A methionine on one strand of the target, a DUF1330 domain-containing protein from Enterobacteriaceae, lies against two phenylalanines of an 88-residue minibinder. The site around it spans helices, strands and loops. All structures and outcomes here are computed, and none has been confirmed by experiment.

Target sequence: MLHDKSAYLVGNFTITNPLLMKEYLAQAGPLVQTFGGKMVLSTDALKPLEGSAQAVFIIIQFPDMEKASSFYQSEEYAPVKQLRIEATTGGFLALTDDQSAHN

Starting binder: MVLSEEEAKKKLEELAKKIEKLMEKVENPIYYILLAFVAGFIKSLLKNPEKYPKREKVIKKMLKTFSHEDPRTVAKKLFRIMVAFQQQ

Co-folded model of the target and the binder:
Amino acid sequence: MLHDKSAYLVGNFTITNPLLMKEYLAQAGPLVQTFGGKMVLSTDALKPLEGSAQAVFIIIQFPDMEKASSFYQSEEYAPVKQLRIEATTGGFLALTDDQSAHN
Amino acid sequence: MVLSEEEAKKKLEELAKKIEKLMEKVENPIYYILLAFVAGFIKSLLKNPEKYPKREKVIKKMLKTFSHEDPRTVAKKLFRIMVAFQQQ
């Protein structure tokens, strides 16, 4: 049986519209859970020591890369994604595995 | 005290309502993020109860947090309870 590594959605951004961000989160939170996503870390006080970054930093763990990619590309997420894009600026959103992990 | 399947469902619906009301009170988006994930977790427990045989423990712990008056404290505790349960 193929055994997949966990995948992580990593976000770094600044919230520019808090009310719209709340609307986004009300829809995104349940949807992330539908794809098996679990919040690992959430802060609005990221402190860059070297380089630059935005204050909000999140990590969501998914069972594998297929689940993480399916969440992001899902028809259900597409309109929800637009709320986040309008509510935030800067930074990045990325998917990664953990190449040091064991199952 | 052991909850029946029907009692567990009723208490999860109560939790969902309490979390929704808490989300209305919280202005800081970070605490709202925590509550949004807890809400999704509660919906998952409602939809797939067989996936979570130990859900009675998390239900009881979460209901207990609403004795606190500070919405931000409740939000943090609910989230920590969820994370601890998911890591078992």

Problem: Binder Pro29 packs against target Ile15 and Pro18, and binder Ala36 against target Leu25, both from helix 2. What happens on changing proline 29 to methionine and alanine 36 to serine?

Solution: The mutant is expected to be a much stronger binder and becomes the best design so far. Met29 keeps proline's contacts and also reaches target Met21, Lys22 and Leu25, while Ser36 stays against Leu25. A long, flexible side chain plausibly covers this greasy patch better, though neither substitution is tested alone.

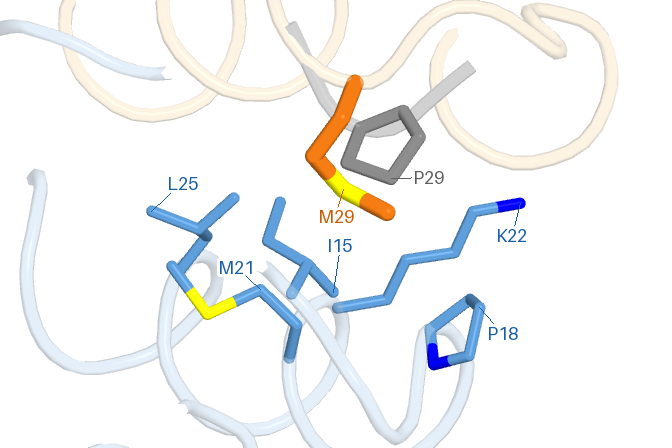
Proline 29 to methionine beside target Ile15, Pro18, Met21, Lys22 and Leu25, with the old side chain gray, the new one orange and the target's residues blue. In every panel, a dashed line is a polar contact in that particular model; the text goes by what most predictions agree on, which may be fewer bonds.

Problem: Binder Tyr32, on helix 2, lies against target Lys22 and Leu25. How does tyrosine 32 to glutamate fare?

Solution: A weaker binder is expected, so tyrosine stays. Glu32 forms a salt bridge with target Lys22 but loses Leu25. The charge pair apparently cannot replace what tyrosine supplies.

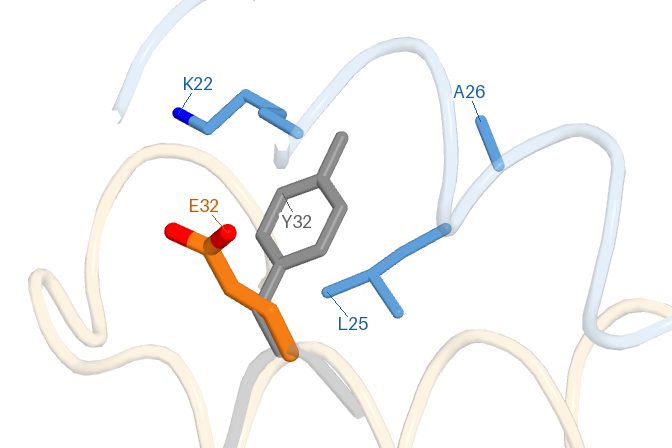
Tyrosine 32 to glutamate, with target Lys22, Leu25 and Ala26.

Problem: Binder Val26, in a loop, grazes target Lys22, binder Tyr32 meets Lys22 and Leu25, and binder Phe79, on helix 4, rests on target Met39. What follows from valine 26 to alanine, tyrosine 32 to aspartate and phenylalanine 79 to valine?

Solution: This mutant is expected to be a far weaker binder and is dropped. Ala26 makes a backbone hydrogen bond to target Lys22, but Asp32 misses Leu25 and Val79 falls short of Met39. Binder Asn28 also loses its hydrogen bond to target Asp44. Removing two aromatic rings probably costs packing, though the blame cannot be divided.

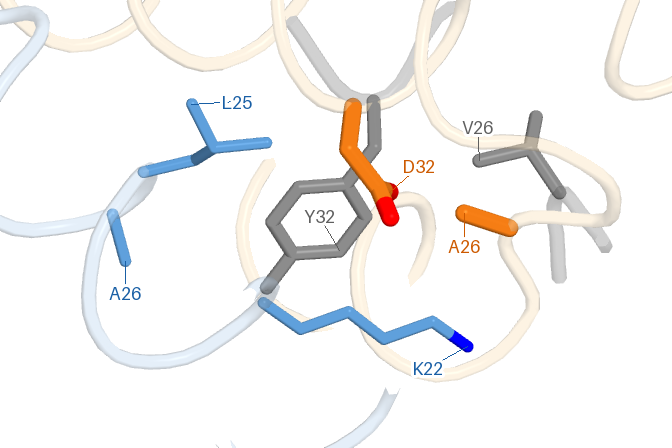
Tyrosine 32 to aspartate and valine 26 to alanine, near target Lys22, Leu25 and Ala26.

Problem: Binder Gly40, within helix 2, only brushes target Pro30 and Gln33. What does glycine 40 to alanine do?

Solution: The result is expected to be a much stronger binder and is carried forward. The new methyl group packs against target Gly29 and Pro30. Binder Ile30 gains target Val56, while binder Met29 and Ser36 let go of target Leu25. Alanine likely fills the space left by the target's glycine, and it also favors a helix more than glycine does.

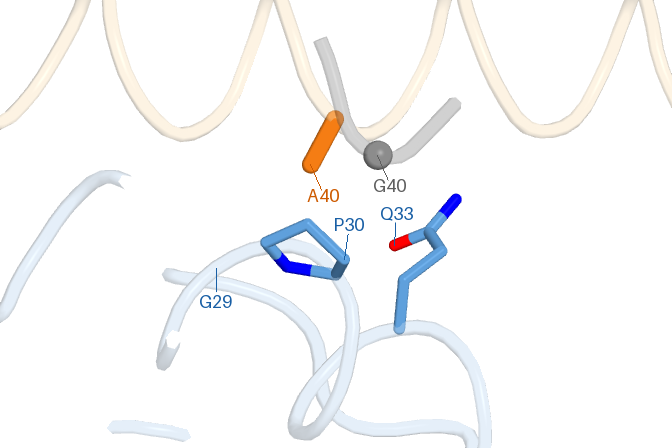
Glycine 40 to alanine, facing target Gly29, Pro30 and Gln33.

Problem: On helix 2, binder Phe37 nestles among target Val32, Met39 and Ile60, while binder Phe41 skims target Gln33. What comes of phenylalanine 37 to tyrosine with phenylalanine 41 to glutamine?

Solution: The pair is expected to make a far weaker binder and is discarded. No reliable bound arrangement emerges, so the new contacts are unknown. A hydroxyl may be unwelcome in the nonpolar pocket around binder position 37, but the glutamine could also contribute.

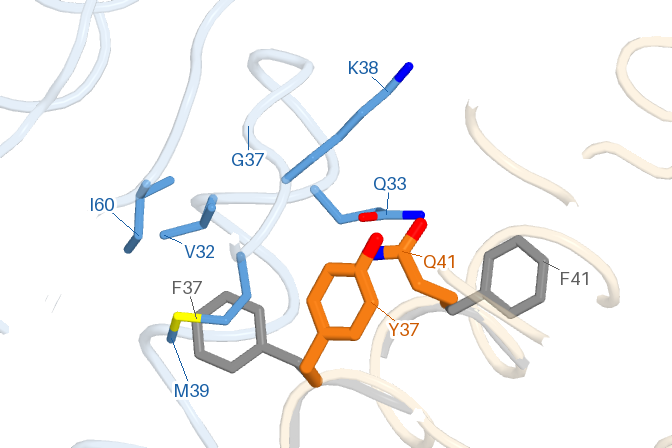
Phenylalanine 37 to tyrosine and phenylalanine 41 to glutamine, overlaid on the earlier design's pose near target Val32, Gln33, Met39 and Ile60.

Problem: Binder Ser4 sits in a loop with no lasting target contact. What is the effect of serine 4 to proline?

Solution: Predicted binding is essentially unchanged, and serine remains. Pro4 is also away from the target, which probably explains why its rigidity matters little.

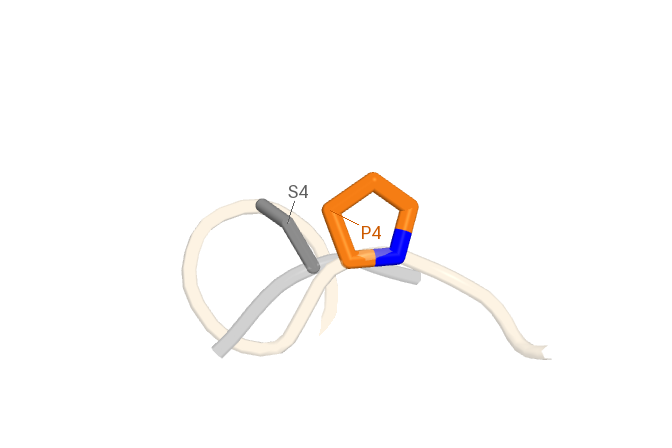
Serine 4 to proline, with no target residue close enough to draw.

Problem: Binder Asn28, in a loop, hydrogen-bonds to target Asp44. Binder Phe37 meets target Val32, Met39 and Ile60, and binder Phe41 grazes Gln33. What about asparagine 28 to arginine, phenylalanine 37 to tyrosine and phenylalanine 41 to leucine?

Solution: A far weaker binder is expected, and none of these is kept. Arg28 forms a salt bridge with target Asp44, while Tyr37 and Leu41 keep their predecessors' neighbors. Binder Ile30 loses target Val56, but binder Tyr52 and Gln86 gain hydrogen bonds to target Gln33. These contacts hardly explain the drop. Tyr37 is common to this mutant and the earlier pair, which makes its hydroxyl a suspect without isolating it.

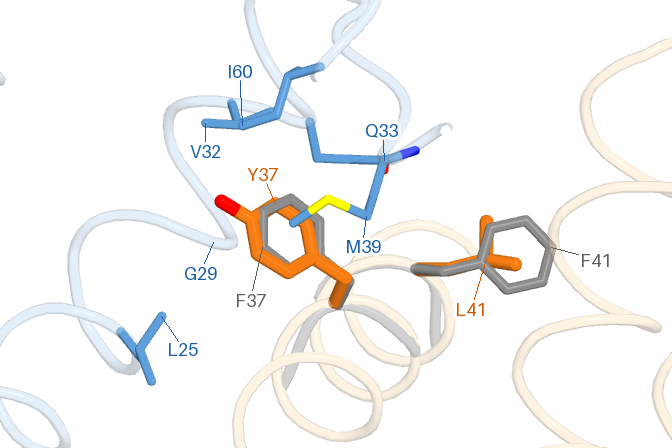
Phenylalanine 37 to tyrosine and phenylalanine 41 to leucine, among target Val32, Gln33, Met39 and Ile60.

Problem: Binder Tyr32 packs against target Lys22 and Leu25. What happens with tyrosine 32 to phenylalanine?

Solution: With only a hydroxyl removed, the mutant is expected to be a much weaker binder, so tyrosine is retained. Phe32 touches the same residues, leaving no local explanation. Farther off, binder Ile30 slips from target Val56 and binder Gln86 stops packing on target Lys38, while binder Ser36 regains Leu25. Taken with the acidic variants, this suggests that the position needs both ring and polar tip.

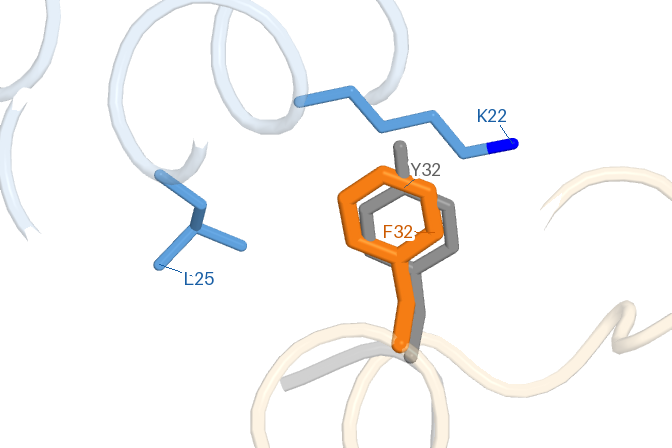
Tyrosine 32 to phenylalanine, against target Lys22 and Leu25.

Problem: Binder Ile30, on helix 2, covers target Ser42, Thr43, Asp44 and Val56. Binder Ala39 has no steady partner, and binder Val83, on helix 4, just reaches target Met39. How do isoleucine 30 to valine, alanine 39 to leucine and valine 83 to alanine fare together?

Solution: This mutant is expected to be a stronger binder and takes over as the best design so far. Val30 keeps target Ser42, Thr43 and Asp44 but gives up Val56, and binder Leu34 settles onto Ser42. Neither Leu39 nor Ala83 holds a target contact. The shorter valine may let the helix seat better, or leucine may support the binder's fold, but the credit cannot be assigned.

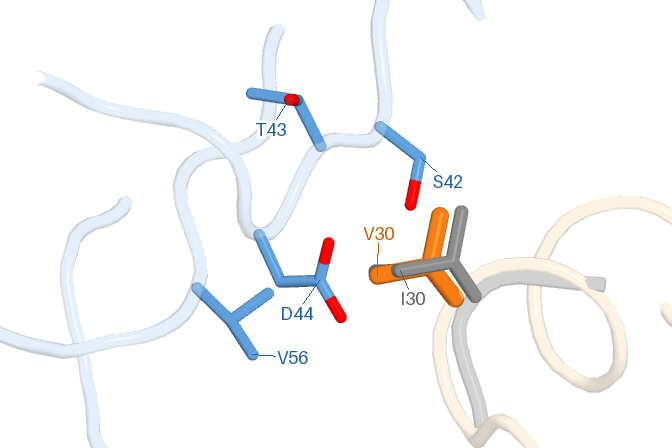
Isoleucine 30 to valine, with target Ser42, Thr43, Asp44 and Val56.

Problem: Binder Glu14, on helix 1, is clear of the target, and binder Leu34, on helix 2, rests on target Ser42. What follows from glutamate 14 to lysine and leucine 34 to methionine?

Solution: The mutant is expected to bind about as well as the best design so far and is not adopted. Lys14 finds no partner, and Met34 only grazes target Ser42, suggesting that close packing there matters little.

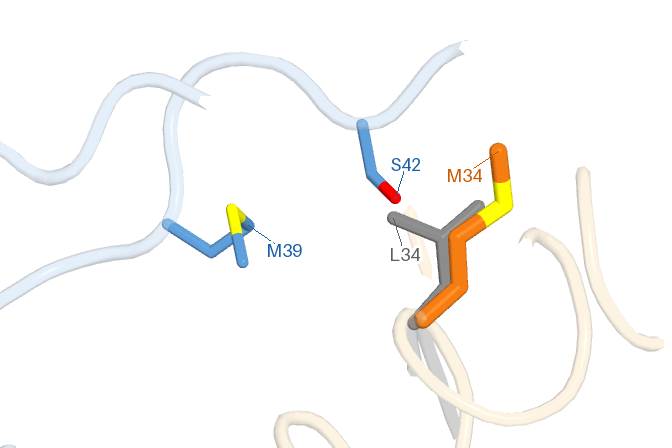
Leucine 34 to methionine, near target Met39 and Ser42.

Problem: Binder Asn28 bonds to target Asp44, binder Leu34 meets Ser42, and binder Phe37 sits among target Val32, Met39 and Ile60. What do asparagine 28 to isoleucine, leucine 34 to proline and phenylalanine 37 to histidine do?

Solution: Together they are expected to give a far weaker binder, with no trustworthy placement on the target, and they are set aside. Any could be responsible: isoleucine's side chain cannot hydrogen-bond, proline tends to break helices, and histidine brings polarity to a greasy pocket.

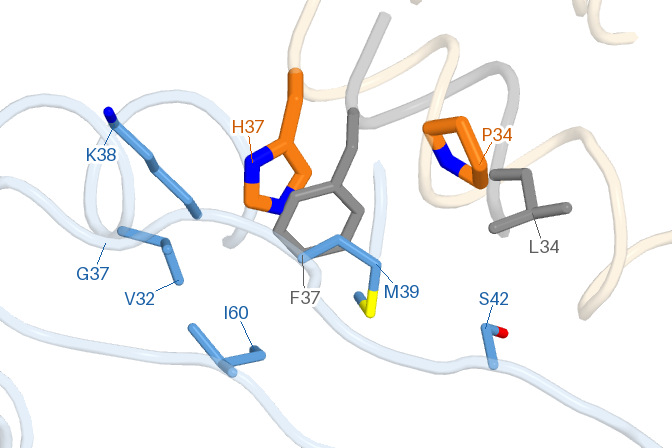
Phenylalanine 37 to histidine and leucine 34 to proline, with target Val32, Met39, Ser42 and Ile60.

Problem: Binder Phe41 lightly touches target Gln33, and binder Phe79 packs against target Met39. What is the result of phenylalanine 41 to valine with phenylalanine 79 to aspartate?

Solution: Both phenylalanines stay, because the mutant is expected to be a much weaker binder. Its position on the target is uncertain. A charge in place of the ring beside target Met39 is a likely cause, although valine, which suits helices poorly, may share the blame.

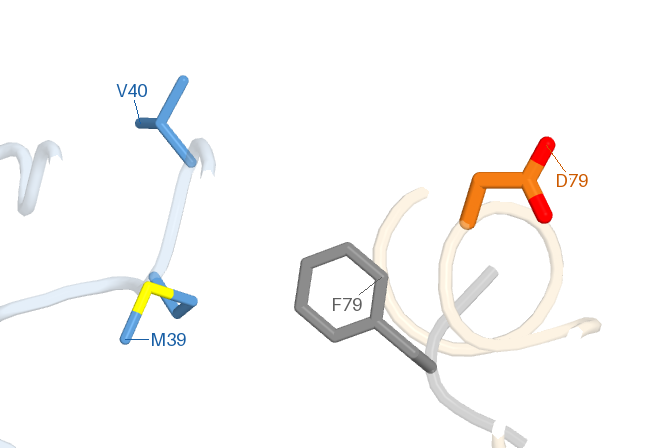
Phenylalanine 79 to aspartate, overlaid on the earlier design's pose beside target Met39 and Val40.

Problem: Binder Glu56 on helix 3, Asp70 in a loop and Ala83 on helix 4 all lack steady target contacts. What comes of glutamate 56 to alanine, aspartate 70 to serine and alanine 83 to valine?

Solution: Expected binding stays level, and the substitutions are left out. Ala56 and Ser70 remain off the interface, and the restored Val83 brushes target Met39. This hints that position 83 contributed little to the earlier gain.

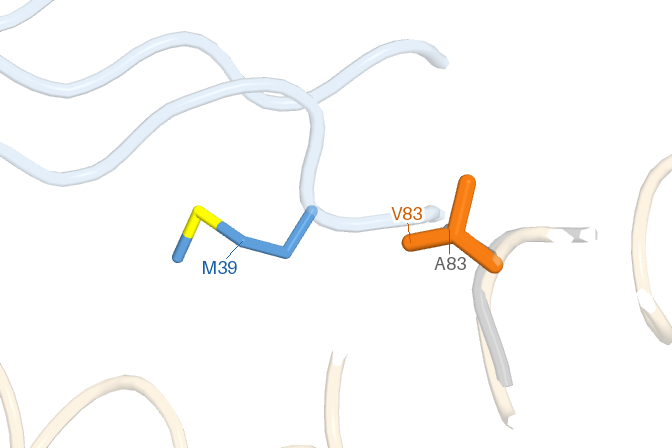
Alanine 83 to valine, near target Met39.

Problem: Binder Asn48 lies in a loop without a regular target partner. How does asparagine 48 to glutamate fare?

Solution: No real change in binding is predicted, so asparagine is kept. Glu48 has no partner either, and its charge is probably too remote to matter.

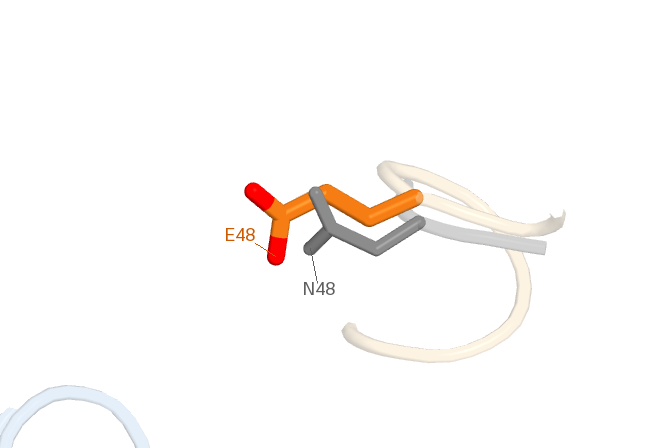
Asparagine 48 to glutamate, with no target residue within drawing range.

Problem: Binder Leu34 packs against target Ser42. What does leucine 34 to methionine do alone?

Solution: The mutant is expected to be a comparable binder, and leucine stays. Met34 makes only a glancing contact with target Ser42, while binder Met29 regains target Pro18. Either nonpolar, helix-friendly residue seems to serve.

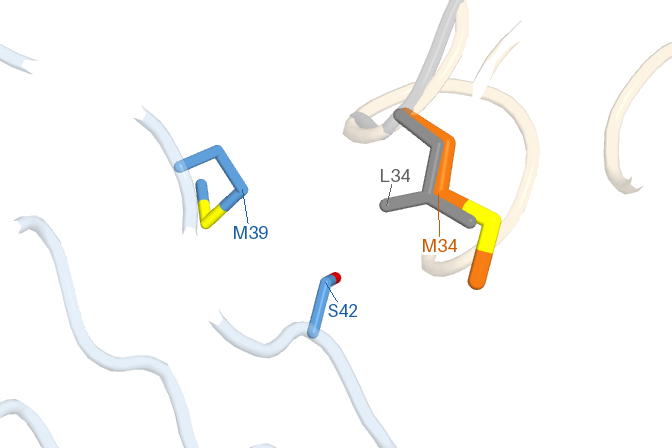
Leucine 34 to methionine on its own, beside target Met39 and Ser42.

Problem: Binder Phe41 makes slight contact with target Gln33. What happens with phenylalanine 41 to alanine?

Solution: An equally strong binder is expected, roughly speaking, and the substitution is not taken up. Ala41 still skims target Gln33. The ring appears dispensable, which points toward binder positions 37 and 79 in the earlier losses that involved position 41, without proving it.

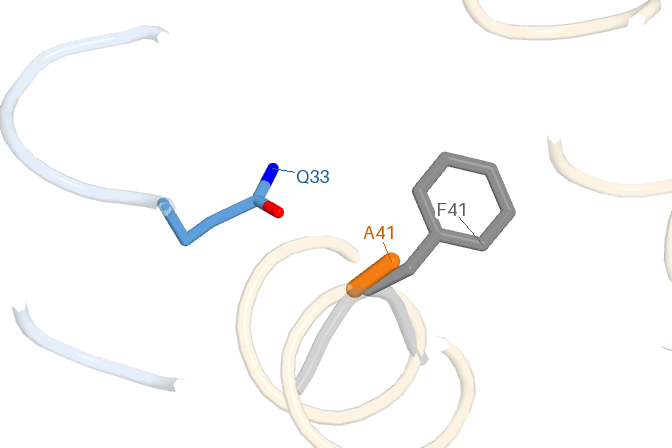
Phenylalanine 41 to alanine, next to target Gln33.

The best design overall carries proline 29 to methionine, isoleucine 30 to valine, alanine 36 to serine, alanine 39 to leucine, glycine 40 to alanine and valine 83 to alanine. It is expected to be a much stronger binder than the starting design, and its interface is modelled with confidence.

Final binder: MVLSEEEAKKKLEELAKKIEKLMEKVENMVYYILLSFVLAFIKSLLKNPEKYPKREKVIKKMLKTFSHEDPRTVAKKLFRIMAAFQQQ

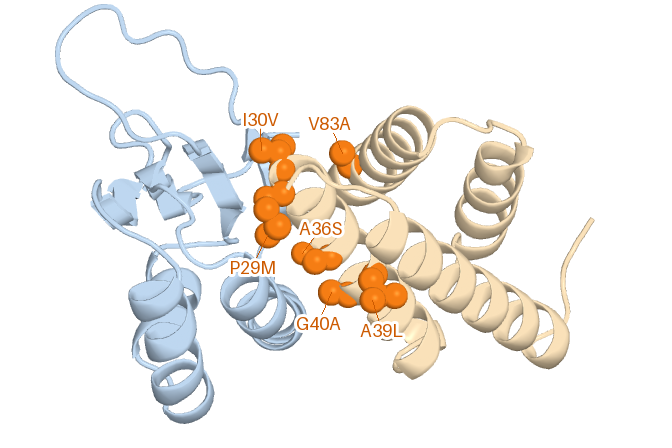
The whole final complex, with the target pale blue, the binder pale orange and the side chains that differ from the start as orange spheres.

Against this target, the predictions favor a largely nonpolar face on binder helix 2. That means methionine at 29 against target Ile15, Met21 and Lys22, tyrosine at 32 against Lys22 and Leu25, and isoleucine at 33 on Leu25. They also favor alanine at 40 over target Gly29 and Pro30. Valine at 30 and leucine or methionine at 34 fit near target Ser42.

Binder Phe37 and Phe79 appear to anchor the interface around target Met39, though neither is varied alone. Around them, binder Asn28, Tyr52 and Gln86 hydrogen-bond to target Asp44, Gln33 and Lys38, respectively. Position 41 and the remote sites tried look tolerant.

The predictions argue against acids or phenylalanine at binder position 32 and, less certainly, against polar rings at 37, small or charged residues at 79 and proline in the middle of helix 2. Neither mutant that adds a salt bridge improves predicted binding.